# Mutating a minibinder against a Leptospira GNAT domain toxin

A phenylalanine on one of the target's strands is the landmark of this site, with a tryptophan and a lysine nearby and a helix alongside. The target is the GNAT domain toxin component of a Leptospira toxin-antitoxin system, and the 63-residue minibinder pairs one of its own strands with it. However believable, the structures and binding effects here are all computed, not measured.

Target sequence: MFFETKQTKEWVGFTGFLNVSFEASFTPAVEIGWRLNFSFWNRGYATEAASTCLHYGFERLGFPKVVSFTSVLNTRSQSVMKRIGLKEIGFFRHPNLPSEHTLSEHVLYQIANPNELRPVRFPFFKLNR

Starting binder: MKLVPFKLGDEPGMFLIIPDDLEPVGVEVEESENGIVRITVTFDDDSKSEYIFTKEEILSQFQ

Predicted starting complex, target first:
């Protein structure tokens, strides 16, 4: 008996974490990234997906910090980085691009895991106060 | 939206983004020697969808 399975239900894009594959002053590092199918652009979906992904990375995967970087010309991606809480910390030229390439200059953003800033929870066994 | 986690090589975490009106209950991932990645998602109505990408297509989302 042959069954027709649904070929594909709609997908929006990808998000996730990569280990940065090149040597730079900030490596080793875990980067966060995303890319939406064009038909879903300009609807806040990148911010929503990246924010959910970042939360998962901090709460479930325990990353102490996460970076993201893009060409200085890519203002769309930089806006998402800012909205999900990353802060600009510097610039670098991407080592895998020629220095004269129009996209070679990159901006680097970073966020520390807020759980790294939480007080250590000790059993509060009792207090006579 | 919903994020469907899947394994890709040694990467720390990868997620397919799907619309909220879909209810995923399972995911299987197969990576061929040719760099073809097949993601099969099972939904709560027992239907399945296959999402087929090259590894390059997935990873270029982060370049």
């Amino acid at each position: 008996m042959f069954f027709e399975t649904k070929q594909t239900k709609e997908w929006v894009g990808f998000t996730g974490f990569l280990n940065v594959s090149f040597e730079a002053s900030f490596t080793p590092a875990v980067e966060i990234g995303w890319r939406l199918n064009f038909s879903f652009w300009n609807r806040g979906y990148a911010t929503e997906a990246a924010s959910t992904c970042l939360h998962y990375g901090f709460e479930r995967l325990g990353f102490p910090k996460v970076v993201s970087f893009t060409s200085v010309l890519n203002t769309r991606s930089q806006s998402v980085m800012k909205r999900i809480g990353l802060k600009e910390i510097g610039f670098f030229r991407h080592p895998n691009l020629p220095s004269e390439h129009t996209l070679s200059e990159h901006v680097l953003y970073q966020i520390a895991n807020p759980n790294e800033l939480r007080p250590v929870r000790f059993p509060f066994f009792k207090l006579n106060r | 939206m919903k994020l469907v986690p899947f394994k890709l090589g040694d990467e720390p975490g990868m997620f397919l983004i799907i619309p909220d009106d879909l209810e995923p209950v399972g995911v299987e991932v197969e990576e061929s020697e040719n760099g073809i990645v097949r993601i099969t998602v099972t939904f709560d109505d027992d239907s399945k969808s296959e999402y087929i990408f090259t590894k390059e297509e997935i990873l270029s989302q982060f370049q």

Each trial mutates the binder and is compared with the parent sequence, the best design up to that point.

## Trial 1: p.Pro12Leu + p.Ile39Thr

This pair is predicted to impair binding and is dropped. Leu12 keeps the proline's contacts with target Phe17, Leu18, Asn19 and Phe63 and adds Val30, while Thr39 gives up a faint contact with target Phe14. A looser loop or a less hydrophobic strand could be responsible.

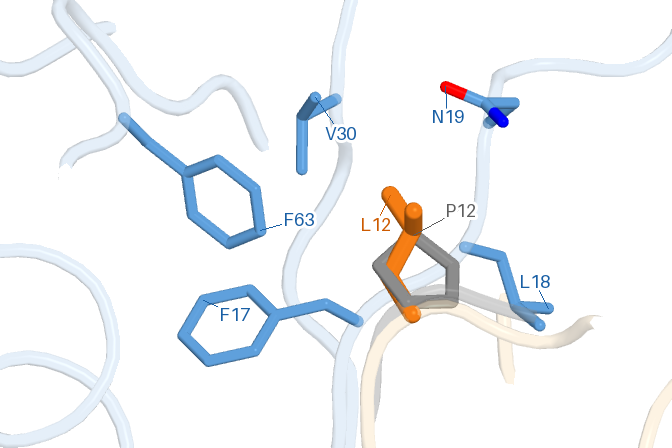
Binder p.Pro12Leu beside target Phe17, Leu18, Asn19, Val30 and Phe63, with the old side chain gray, the new one orange and target residues blue. Here and below, any dashes link polar atoms that lie close in one sampled model; the text follows the consensus of the predictions, so the two can differ.

## Trial 2: p.Gln61Leu

With p.Gln61Leu the prediction is essentially unchanged, so the parent sequence stays. Leucine loses glutamine's hydrogen bond to target Arg35 but still rests against it and reaches target Phe14, apparently an even trade.

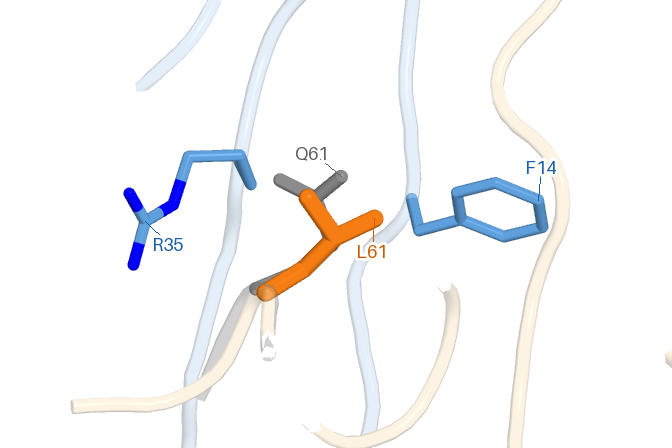
Binder p.Gln61Leu with target Phe14 and Arg35.

## Trial 3: p.Asp20Ser

The p.Asp20Ser design comes out ahead in the prediction and becomes the parent sequence. Asp20 sits in a loop near target Glu48, whereas serine makes no lasting contact. Relief of charge repulsion is the likely benefit, even though binder Met1 loses its backbone hydrogen bond to Glu48.

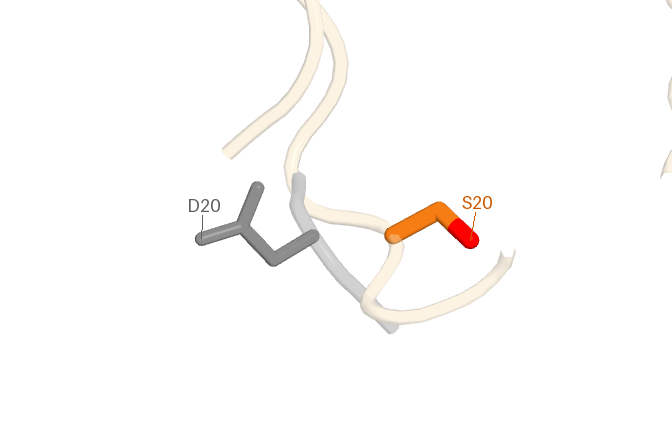
Binder p.Asp20Ser, with no target residue near enough to be drawn.

## Trial 4: p.Phe6Gly + p.Leu16Val

This variant is far less likely to bind, by the model, and is discarded. In the parent sequence both side chains lie against target Phe14, and Leu16 also meets target Trp11. The variant has no reliable placement, perhaps because shrinking both strips too much hydrophobic cover from Phe14.

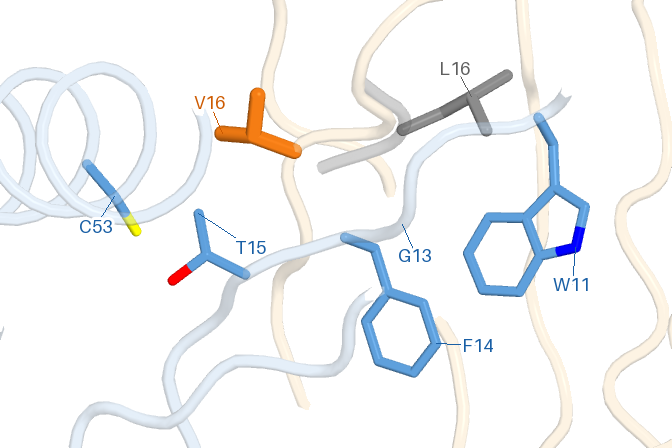
Binder p.Leu16Val with target Trp11, Gly13, Phe14, Thr15 and Cys53.

## Trial 5: p.Glu11His + p.Glu50His

These mutations rank about level with the parent sequence and are not kept. Loop residue His11 touches target Leu18 as glutamate does. His50 loses contact with target Lys6 but retains the backbone hydrogen bond to target Lys9, so neither acid seems essential.

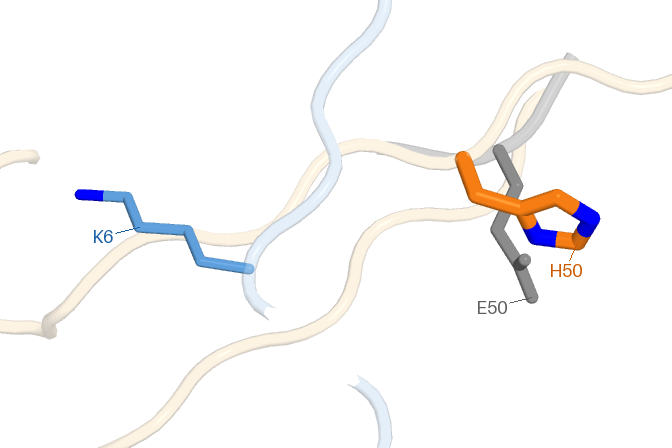
Binder p.Glu50His with target Lys6.

## Trial 6: p.Leu16Ile + p.Pro19Lys

The double mutant is predicted to bind better and is carried forward. Ile16 preserves the contacts with target Trp11 and Phe14. Pro19 only rests against target Glu10, Trp11 and Val12, whereas Lys19 forms backbone hydrogen bonds with target Lys9 and Glu10 and reaches Phe40.

Proline lacks an amide hydrogen, so replacing it plausibly extends the strand pairing, despite putting a positive charge near target Arg43. The isoleucine may also contribute.

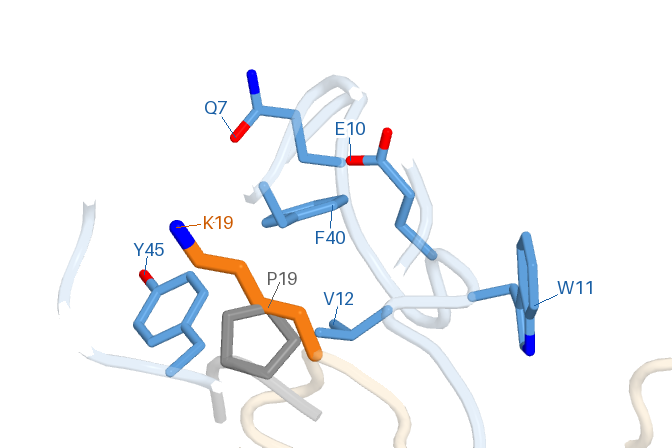
Binder p.Pro19Lys with target Glu10, Trp11, Val12, Phe40 and Tyr45.

## Trial 7: p.Gly13Ala + p.Ile18Asn

This combination ranks far lower and is set aside. The binder shifts, and Ala13 lacks the glycine's backbone hydrogen bond to target Phe17. Asn18 leaves target Lys9, where isoleucine sits, and only grazes Glu10, Val12 and Phe40. The loop may need glycine's flexibility, or the pairing strand may suit isoleucine better.

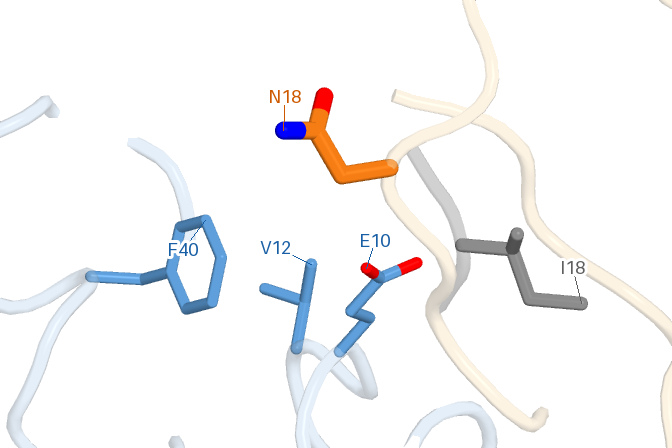
Binder p.Ile18Asn near target Glu10, Val12 and Phe40, with the old binder overlaid on the new pose.

## Trial 8: p.Ile18Arg + p.Tyr51Phe

The pair falls far behind in the prediction, leaving the parent sequence in place. Arg18 contacts target Glu10 instead of Lys9. Phe51 stays against target Trp11 and adds Gln7, but lacks the hydroxyl that bonds to the Lys9 backbone. Binder Lys19 also loses its bond to Lys9, suggesting that this end of the pairing frays.

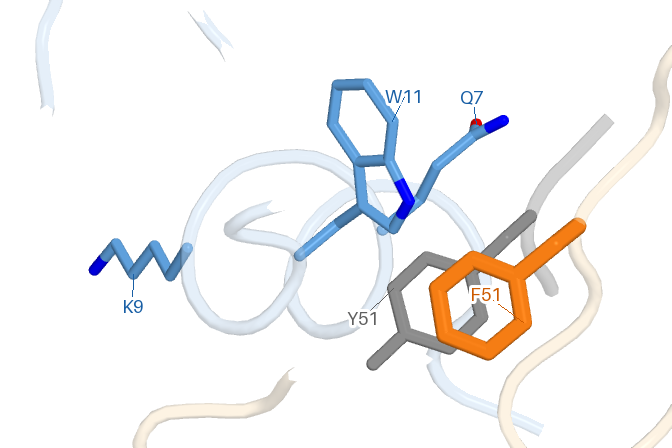
Binder p.Tyr51Phe with target Gln7, Lys9 and Trp11.

## Trial 9: p.Ser49Val

Predicted binding hardly moves with p.Ser49Val, which is not retained. Either side chain leans from its strand onto target Lys9, so the hydroxyl appears dispensable.

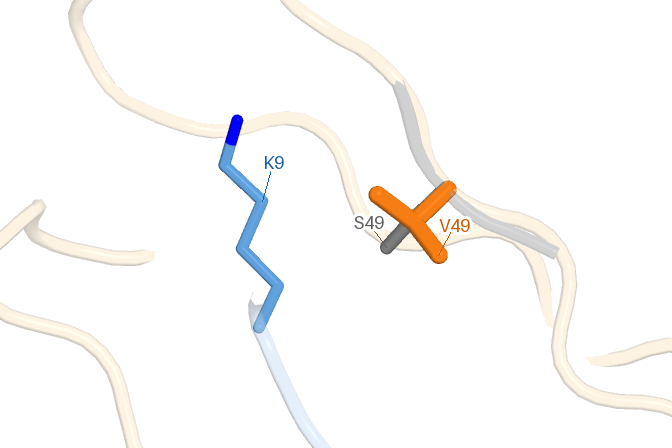
Binder p.Ser49Val with target Lys9.

## Trial 10: p.Pro12Glu + p.Ile58Phe

Together these are predicted to bind much worse and are dropped. Glu12 hydrogen-bonds to target Asn19 but abandons proline's hydrophobic contacts with Phe17, Leu18 and Phe63. In the binder's helix, Phe58 meets target Phe14 as isoleucine does. The pose shifts, and either the new charge or the bulkier ring might be the cause.

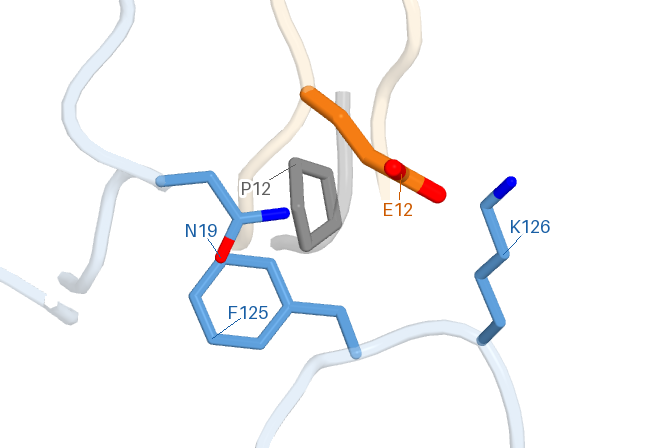
Binder p.Pro12Glu near target Asn19, Phe125 and Lys126, with the old binder overlaid on the new pose.

## Trial 11: p.Leu3Thr + p.Ile17Leu

This design ties with the parent sequence in the prediction and is not adopted. Thr3 keeps Thr52 on the target's helix but loses Ala49. Leu17 loses target Thr15 yet maintains the backbone hydrogen bonds to target Val12 and Gly13, which probably matter more than its exact shape.

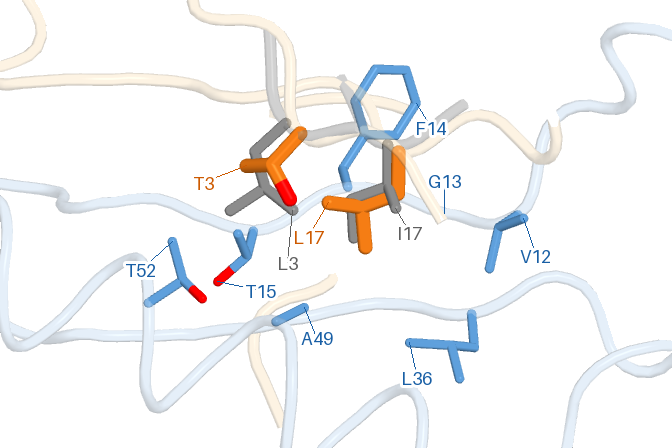
Binder p.Leu3Thr + p.Ile17Leu with target Val12, Gly13, Phe14, Thr15, Ala49 and Thr52.

## Trial 12: p.Ser47Met

By the model, p.Ser47Met is about as likely to bind as the parent sequence, which stands. Serine's hydrogen bond to target Lys9 becomes a glancing contact, but binder Asp45 gains a salt bridge to that lysine and may compensate.

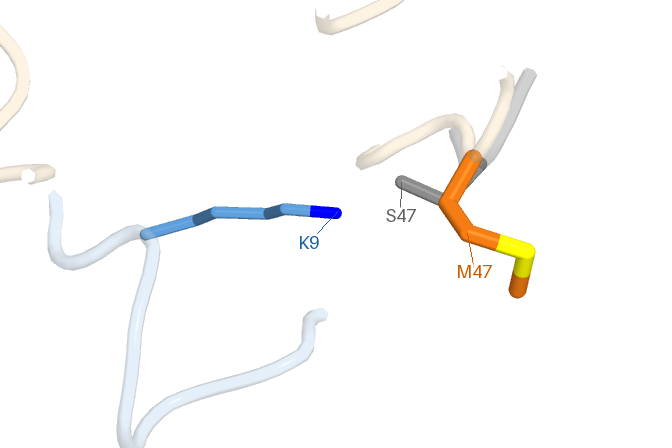
Binder p.Ser47Met with target Lys9.

## Trial 13: p.Leu22Glu

The p.Leu22Glu mutation is neutral in the prediction and is left out. In this loop, leucine just brushes target Lys9, while glutamate forms a salt bridge with it. Such pairs often add little when water competes for both charges.

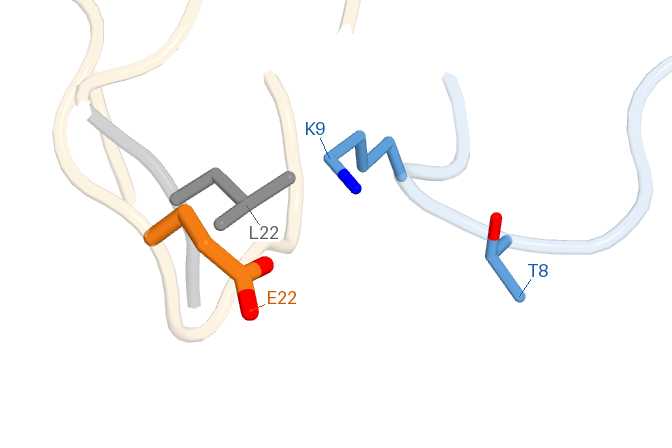
Binder p.Leu22Glu with target Thr8 and Lys9.

## Trial 14: p.Ile16Val + p.Gln61Val

The two valines are predicted to improve binding and enter the parent sequence. Val16 keeps target Phe14 but loses Trp11. Gln61 by now only skims target Arg35, whereas Val61 nestles against Phe14, Gly33, Trp34 and Arg35.

That broader packing is the likeliest explanation, although leucine here was neutral in an earlier background and neither valine is tested alone. Since Val16 is tolerated, losing Phe6 probably explains trial 4.

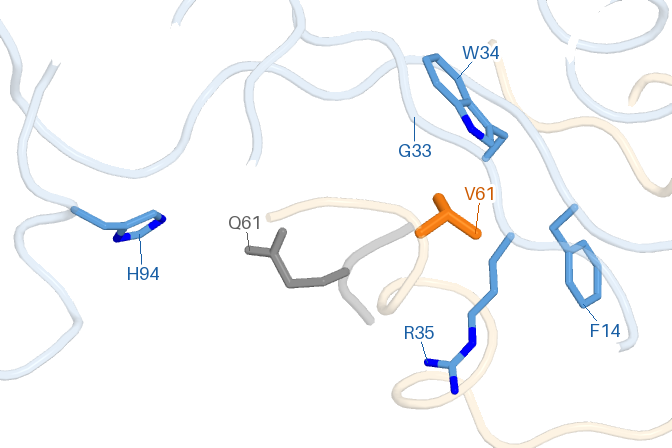
Binder p.Gln61Val with target Phe14, Gly33, Trp34, Arg35 and His94.

## Trial 15: p.Lys19Glu + p.Phe62Tyr

This pair ranks lower and is not carried forward. Glu19 escapes the like charge of target Arg43 but loses lysine's hydrogen bond to target Tyr45. Tyr62 keeps most of phenylalanine's packing and adds hydrogen bonds to the backbone of target Gly16 and Phe17, while binder Val61 loses touch with target Gly33.

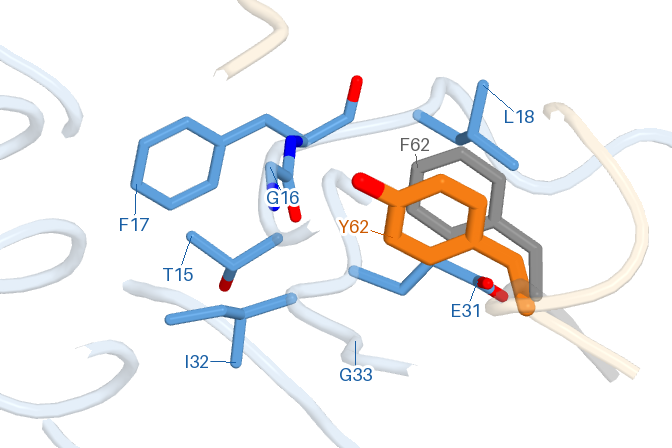
Binder p.Phe62Tyr with target Gly16, Phe17, Leu18, Glu31, Ile32 and Gly33.

## Trial 16: p.Lys19Glu

Alone, p.Lys19Glu also comes out behind in the prediction and is dropped. Glutamate retains the backbone bond to target Glu10 and the Phe40 contact, but not the Tyr45 hydrogen bond. That loss, or an acid beside Glu10, may outweigh the relief near Arg43. This mutation could therefore account for trial 15, leaving the effect of Tyr62 uncertain.

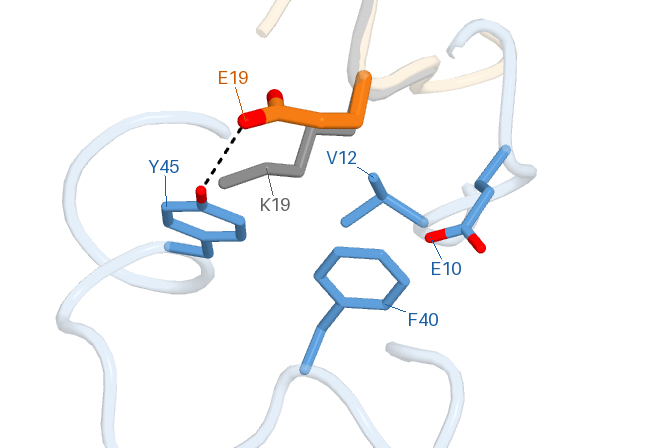
Binder p.Lys19Glu with target Glu10, Val12, Phe40 and Tyr45.

## The final design

The best design comes from trial 14 and differs from the start by p.Leu16Val + p.Pro19Lys + p.Asp20Ser + p.Gln61Val. It is predicted to bind far better than the starting binder, with a confidently modelled interface.

Final binder: MKLVPFKLGDEPGMFVIIKSDLEPVGVEVEESENGIVRITVTFDDDSKSEYIFTKEEILSVFQ

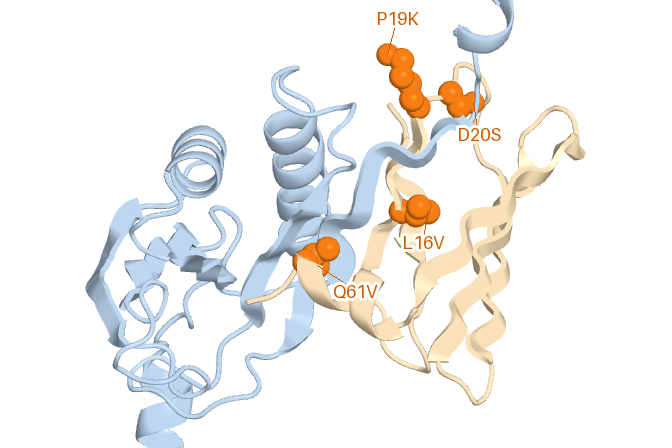
The final complex, with the target pale blue, the binder pale orange and side chains that differ from the start as orange spheres.

## What this target wants

The predictions favor extended backbone pairing, with binder Gly13, Phe15, Ile17 and Lys19 bonding along target Glu10 to Phe17. Position 17 accepts leucine too, while position 19 does better with lysine than glutamate.

They also favor hydrophobic cover for target Phe14, supplied by binder Phe6, Val16, Ile39, Phe53, Ile58 and Val61. Binder Phe62 lies across target Gly16 to Leu18 and Glu31 to Gly33, while Ile18 and the Tyr51 hydroxyl hold target Lys9. Further adjustments around that lysine, at binder positions 22, 47 and 49, bring no predicted gain.

Acids at binder positions 19 and 20 are best avoided. Stripping Phe6, replacing Pro12 or Gly13, making position 18 polar and removing the Tyr51 hydroxyl all look risky in the predictions, though each is seen only alongside another mutation.